User: The target is methylglyoxal synthase: MKEVSVPATKRIALVAHDNRKEDLVSWVKAHREILSKHRLFGTGTTGKLISEETGLPVTRFLSGPLGGDQQIGAKIAEGDLDIVVFFWDPLTAQPHDPDVKALLRIAVLYNVPMACNRSTADYMISSPQFTISYEKVLLNFELLCES

The starting minibinder is: ERRIDIEELREFYRRLYYRHPSGEKALIFRRNGRAYIFVFDPDDRIYPFRLSDFLDYIDDEDVSLDRFFEILRRFIRRRR

Here is the predicted structure of the unmutated complex.
Amino acid sequence: MKEVSVPATKRIALVAHDNRKEDLVSWVKAHREILSKHRLFGTGTTGKLISEETGLPVTRFLSGPLGGDQQIGAKIAEGDLDIVVFFWDPLTAQPHDPDVKALLRIAVLYNVPMACNRSTADYMISSPQFTISYEKVLLNFELLCES
Amino acid sequence: ERRIDIEELREFYRRLYYRHPSGEKALIFRRNGRAYIFVFDPDDRIYPFRLSDFLDYIDDEDVSLDRFFEILRRFIRRRR
């Protein structure tokens, strides 16, 4: 195991499925002052909506052939995200949730805090760790790549 | 049909993502100066490898998407 520094200014991914976007925007509005101090990233449609509704700058992921979930997963794997708020839709009967499950697995692997509902997001943003620098425990990835 | 140039994989700049109709996926990325490939099975279980280990297993100069995942499946099975 090893420790990795998480900066005081967080790189935060904000993403929601269509039916969850209003909930996410509401949460961002409720915490606008705190969130304004961090670097915000979002999927093309979610990022645009948040920026329009709140005035906060949101760096938008490309809306090309990769889905937003895949782009977030890649940024986690690359070490480029500190926090993920991903309000996915449990009521849509999707026969697979490969991007949701893949994202969850990657977040667990890299020990990235992930909130998938308002309650968890509220707990997370209330923590001192949301605004300070701290050390997190990370698995040694070279050991994970050995057979 | 899309062809994957194996030598260009050695020199990729940012990240690559491949999705197969079977539900398998491959994410190729760099972290701390090293290149990795994460292979996701249809249940999204992650099989992590160093990219160089996988590419050294491939003899072809380029492959189809189907062949790429056939080779990946074989590579995974040979791992202990």

Where do they meet?

Model: The binder lays its strands across target helices. Nonpolar target residues such as A74, A77, I106 and L109 lie among charged ones, including E78, D99, R105 and E142. All structures and binding effects here are computed, and only experiments could confirm them.

User: What happens with Y36→F + R45→Q + F49→Y in the binder?

Model: The design is predicted to be very harmful. Originally, binder Y36 rests against target C145, while R45 and F49 graze target R105 and C145, respectively. Afterward, no reliable binding arrangement emerges, and no single substitution can be blamed.

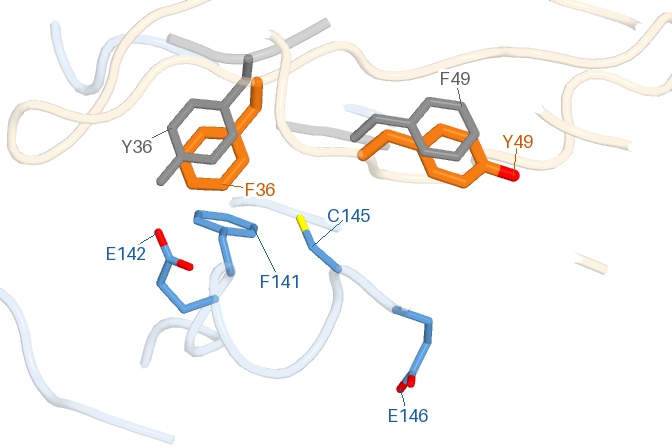
Y36→F and F49→Y near target F141, E142 and C145, with old side chains gray, new ones orange and target residues blue. These views use one predicted model apiece and draw its polar contacts as dashes; the discussion ignores those that don't recur across predictions.

User: What about R15→P?

Model: The modelled interaction gets stronger, making this the current lead. The loop arginine forms a salt bridge with target E78 but sits near positively charged K75. Proline keeps the contact with target A74 and lies against E78. Relieving repulsion may outweigh losing the bridge.

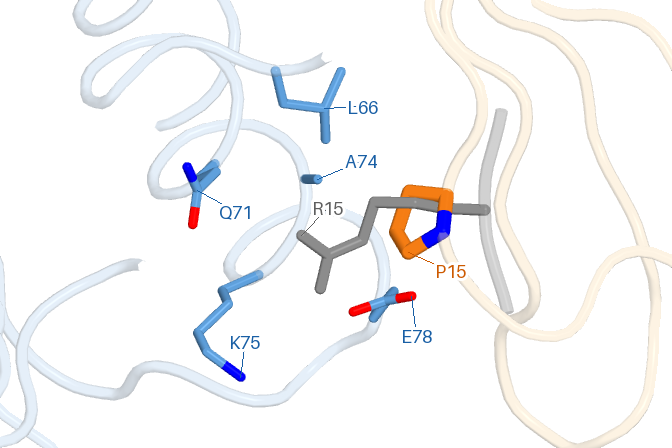
R15→P beside target A74, K75 and E78.

User: And D44→G?

Model: It is predicted to be neutral and is not kept. This strand aspartate touches target K101 and hydrogen-bonds through its backbone to R105. Glycine only brushes target A102 and R105, though binder K25 gains a salt bridge to target D99, possibly compensating.

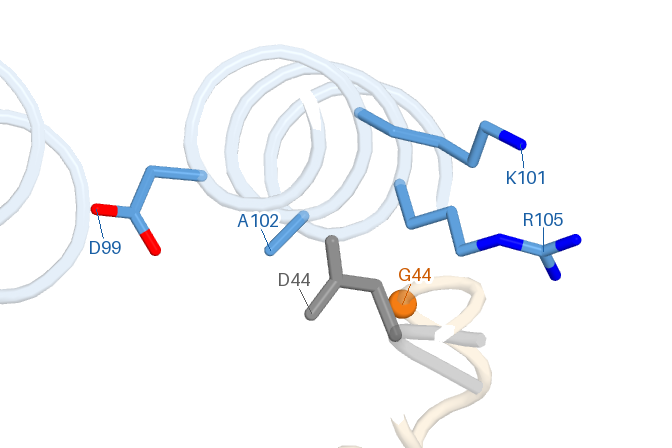
D44→G near target K101, A102 and R105.

User: How does P48→N fare?

Model: It is predicted to be strongly deleterious. In the current lead, this strand proline nestles against target F141 and L144; with asparagine, the complex cannot be modelled confidently. A polar amide probably suits that greasy patch poorly.

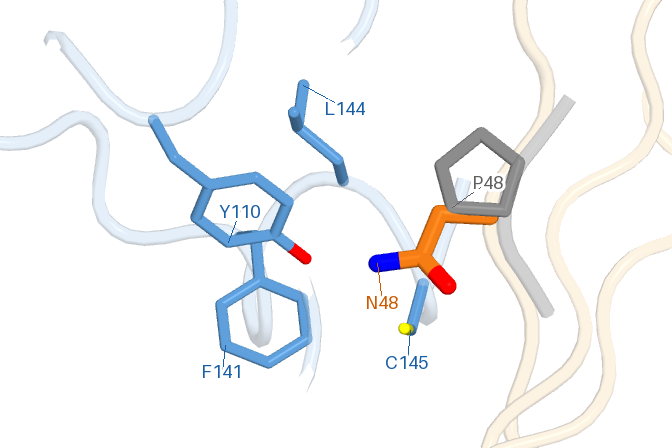
P48→N near target F141 and L144.

User: What does F40→L do?

Model: The modelled interaction gets weaker. Phenylalanine reaches from its strand to target I106, whereas leucine contacts A102 instead. Binder K25 pairs with target D99, but that apparently cannot replace the ring's hydrophobic contact.

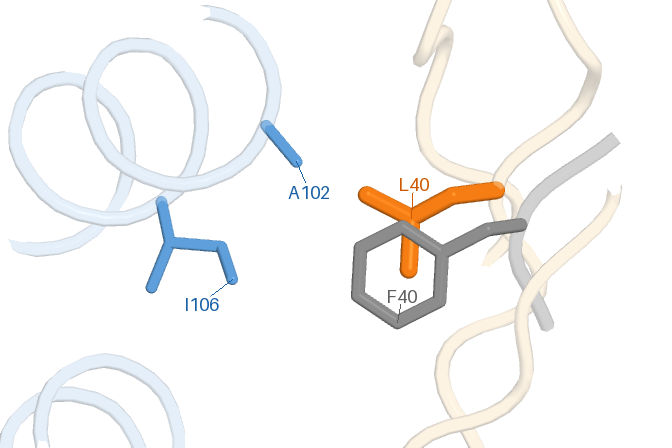
F40→L beside target A102 and I106.

User: And P48→Y?

Model: This is predicted to be harmful. Tyrosine retains contact with target F141 and L144 and adds C145, but binder Y36 loses its contacts with target F141 and E142, including a hydrogen bond. The larger ring may crowd its neighbor.

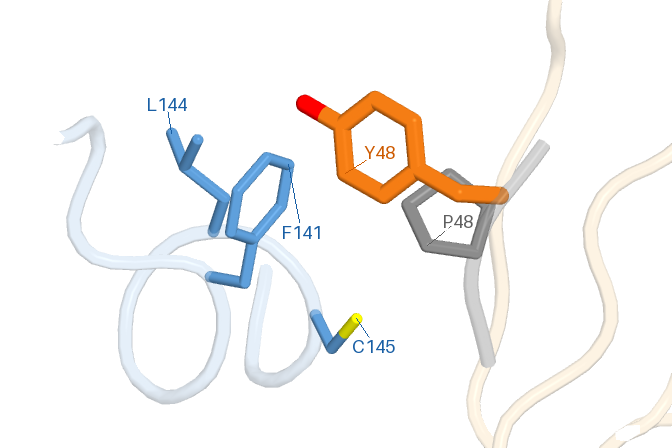
P48→Y with target F141, L144 and C145.

User: What comes of P15→S?

Model: Predicted binding is essentially unchanged, so proline stays. Serine trades contact with target A74 and E78 for a hydrogen bond to E78. Since both small residues work, the earlier gain plausibly comes from removing arginine.

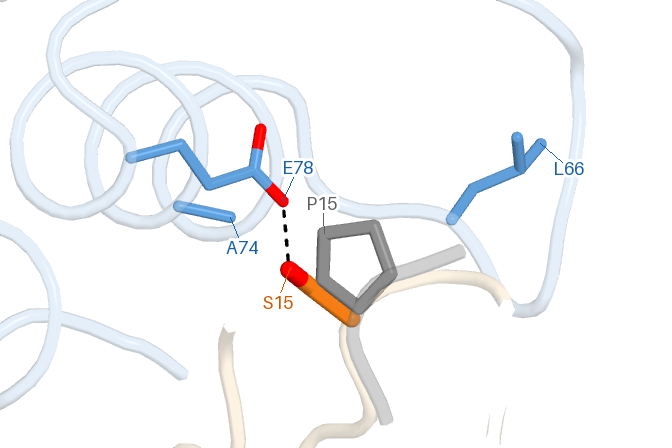
P15→S near target A74 and E78.

User: How about Y17→F?

Model: The substitution is predicted to be harmless, without improving on the current lead. Both rings lie against target L66 and Q70, suggesting that the hydroxyl contributes little at this strand position here.

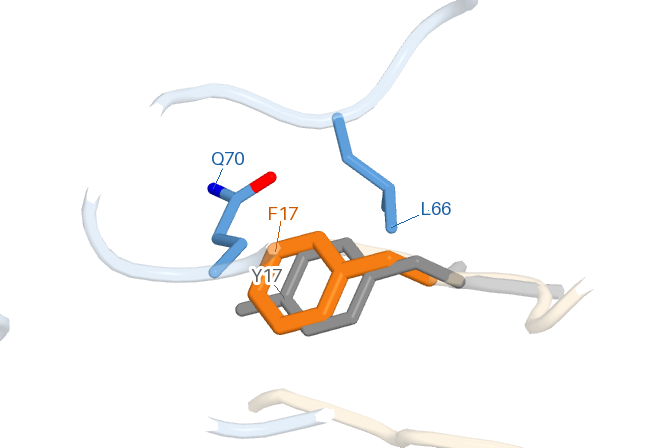
Y17→F against target L66 and Q70.

User: What happens with P48→S?

Model: The modelled interaction gets much weaker. Proline's contacts with target F141 and L144 give way to no dependable arrangement. Taken with asparagine and tyrosine, this suggests a need for something compact and nonpolar, or for proline's backbone constraint.

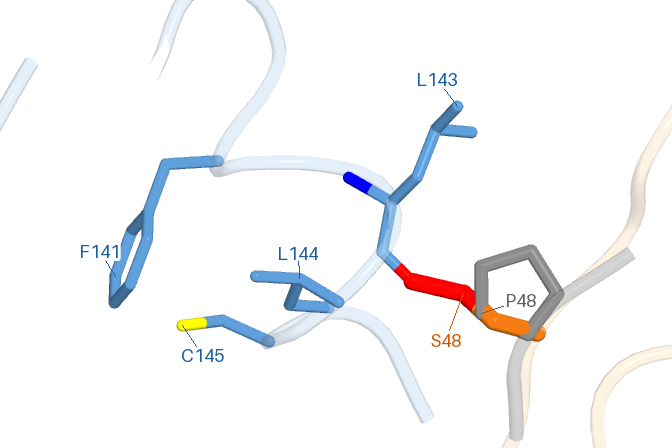
P48→S near target F141, L144 and C145.

User: And D43→V?

Model: A neutral effect is predicted, and aspartate remains. This loop position hydrogen-bonds to target K101 through its backbone, which valine does equally well.

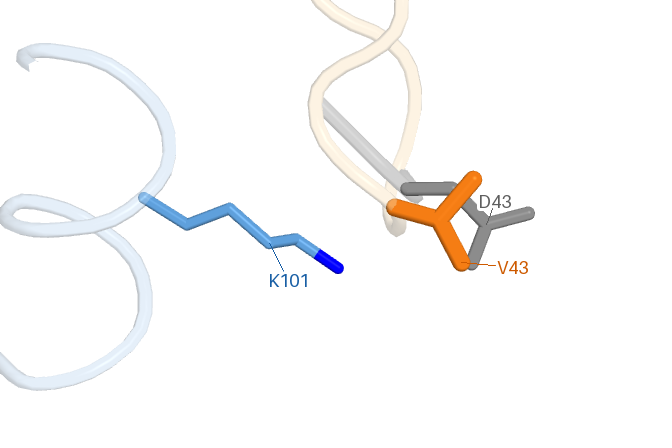
D43→V beside target K101.

User: What about D44→S?

Model: It is predicted to be beneficial and joins P15 in the current lead. Serine preserves the contact with target K101 and the backbone bond to R105, adding contact with A102 and a hydrogen bond to the P98 backbone. Glycine brings no gain, so the small hydroxyl-bearing side chain probably matters beyond simply removing a charge.

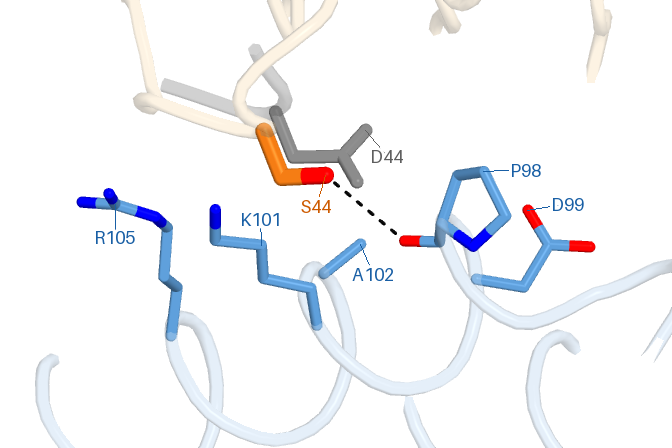
D44→S among target P98, K101, A102 and R105.

User: How does F49→L compare?

Model: The modelled interaction stays about level, so phenylalanine is retained. Either strand residue only skims target C145. Contacts appear elsewhere, including hydrogen bonds from binder R50 and R79 to the target backbone, without a clear benefit.

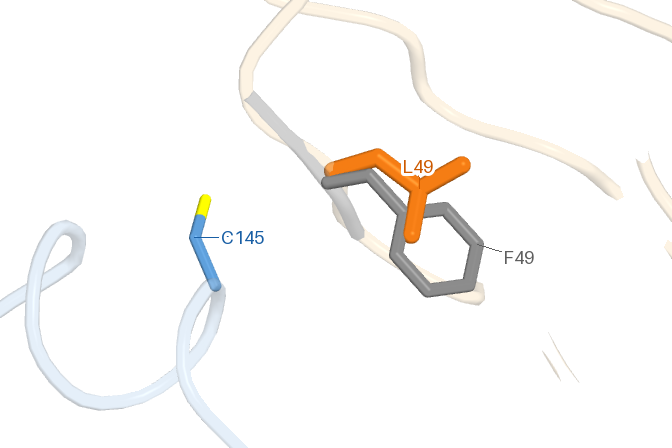
F49→L near target C145.

User: What do E24→W + F38→L + D66→S do together?

Model: They are predicted to be helpful, and all enter the current lead. On its strand, binder F38 contacts target L109, Y110 and F141; leucine keeps L109 and F141, while binder F29 and P48 gain contact with F141. Binder positions 24 and 66 make no persistent target contact before or after. Leucine may let its neighbors settle closer, but the credit cannot be separated.

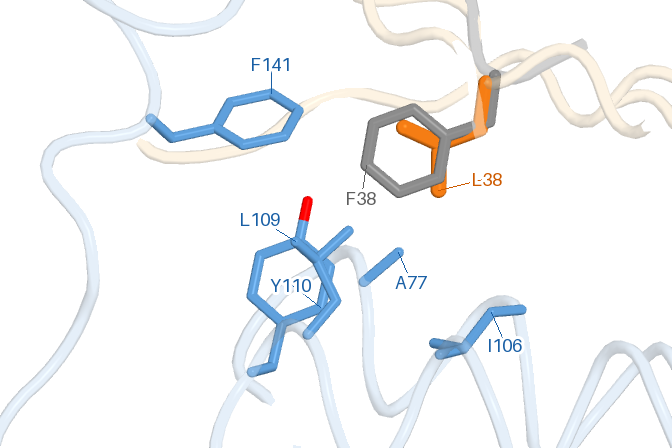
F38→L near target L109, Y110 and F141.

User: And L27→S?

Model: The modelled interaction weakens sharply. The strand leucine covers target A74, whereas serine hydrogen-bonds to Q70. Binder Y17 and Y18 gain contacts, but the salt bridge from binder R19 to target D99 disappears, as does binder L38's contact with target L109. Losing a hydrophobic support seems to shift the interface.

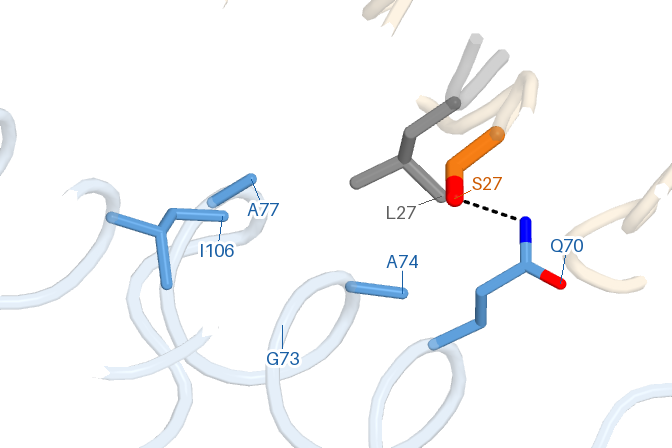
L27→S near target Q70 and A74.

User: What about K25→D + R31→N + F40→Y?

Model: This design is predicted to be highly deleterious. Binder K25's light contacts with target P98, D99 and A102 vanish. Binder R31 hydrogen-bonds to the backbones of target I76 and A77 and touches E78 and Y110; asparagine keeps only the A77 bond. Tyrosine at 40 loses target A102 and scarcely reaches I106. Binder R19 and S44 also lose their bonds to target D99 and P98. Any of the substitutions could contribute.

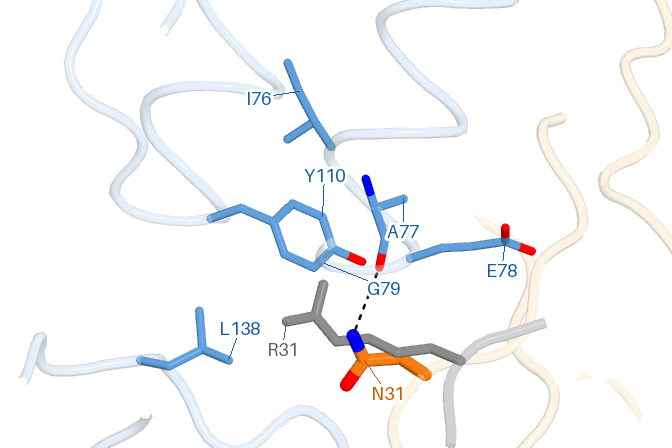
R31→N near target I76, A77, E78 and Y110.

User: How does R14→Q + F29→V + R30→Q fare?

Model: The combination is predicted to be harmful. Valine at strand position 29 keeps target A77 and E78 and adds A74, but loses F141, while binder L38 exchanges target L109 and F141 for Y110. Loop position 14 shifts from grazing target L62 to grazing P65, and position 30 goes from brushing target E78 to bonding with it through the backbone. Reduced packing around target F141 is a plausible cause, though F29→V is not tested alone.

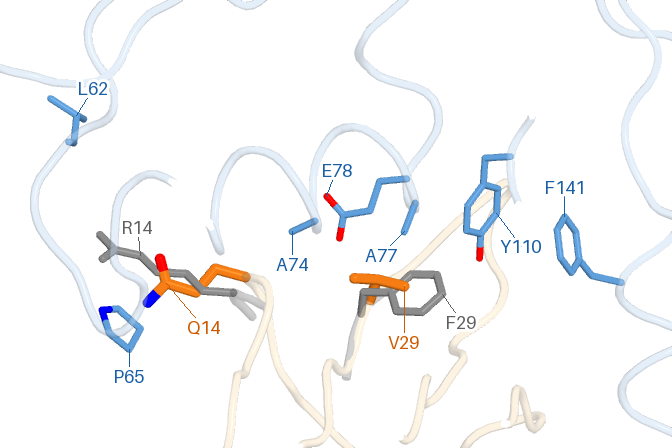
F29→V and R14→Q with target L62, P65, A77, E78 and F141.

User: What does R31→Y do?

Model: Here the modelled interaction gets far weaker. Tyrosine extends from the strand to target E78, L138 and F141, but gives up arginine's hydrogen bonds to the I76 and A77 backbones. Binder F29 and L38 also lose target F141. As with asparagine, the replacement seems unable to reproduce arginine's long reach and multiple hydrogen-bond donors.

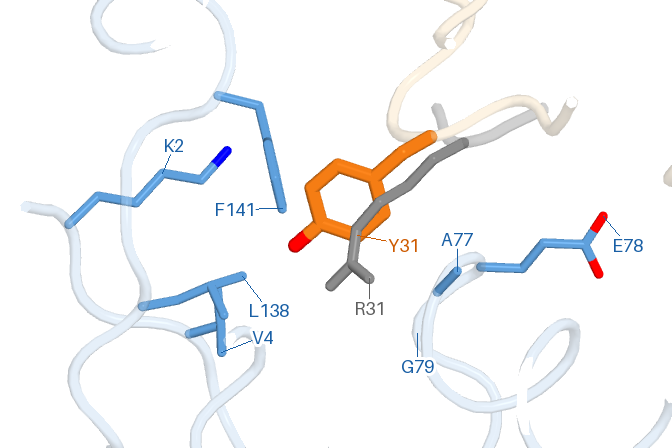
R31→Y near target A77, E78, L138 and F141.

User: And V39→A?

Model: It is predicted to be neutral, and valine stays. Neither residue at this strand position has lasting contact with the target, which fits the result.

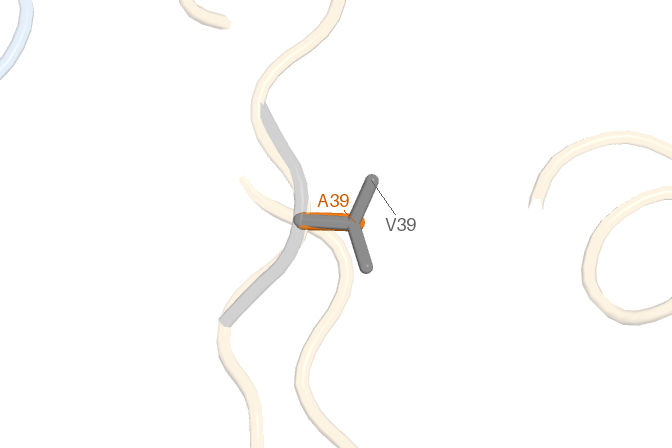
V39→A, with no target residue close enough to be drawn.

User: Which design is best overall?

Model: The one carrying R15→P + E24→W + F38→L + D44→S + D66→S. Its interface is confidently modelled, and it is predicted to bind much better than the starting design.

Its sequence is: ERRIDIEELREFYRPLYYRHPSGWKALIFRRNGRAYILVFDPDSRIYPFRLSDFLDYIDDEDVSLSRFFEILRRFIRRRR

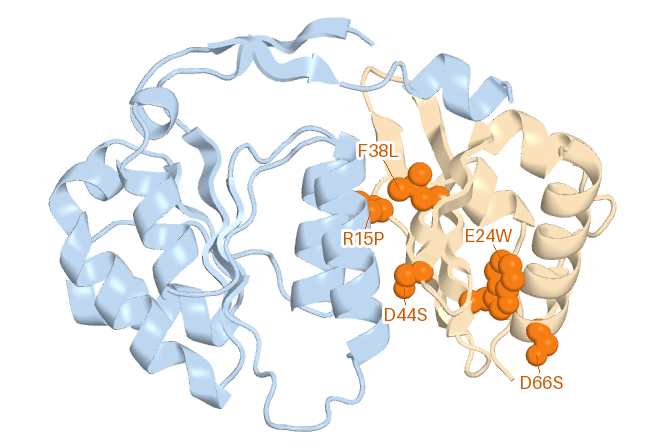
The whole final complex, with the target pale blue, the binder pale orange and side chains differing from the start as orange spheres.

User: What does this target want from a binder?

Model: The predictions favor a closely fitted hydrophobic face: binder L27 on target A74, F40 on A102 and I106, and P48 on F141 and L144. Binder F29, Y36 and L38 also gather around target F141, though their individual contributions are not isolated.

Around that face, they favor arginine at binder position 31 to bond with the target backbone at I76 and A77, serine at 44 to reach the target P98 backbone, and a small uncharged residue at 15. Salt bridges from binder R19 to target D99, and from binder R34 and R50 to target E142, accompany the best design but are not tested directly.

The modelled results argue against small polar residues at binder positions 27 and 48, tyrosine at 31 or 48, leucine at 40, and arginine at 15 beside target K75. Binder positions 17, 39, 43 and 49 tolerate the substitutions tried on their own. A new contact appears worthwhile only when the surrounding packing and hydrogen bonds survive it.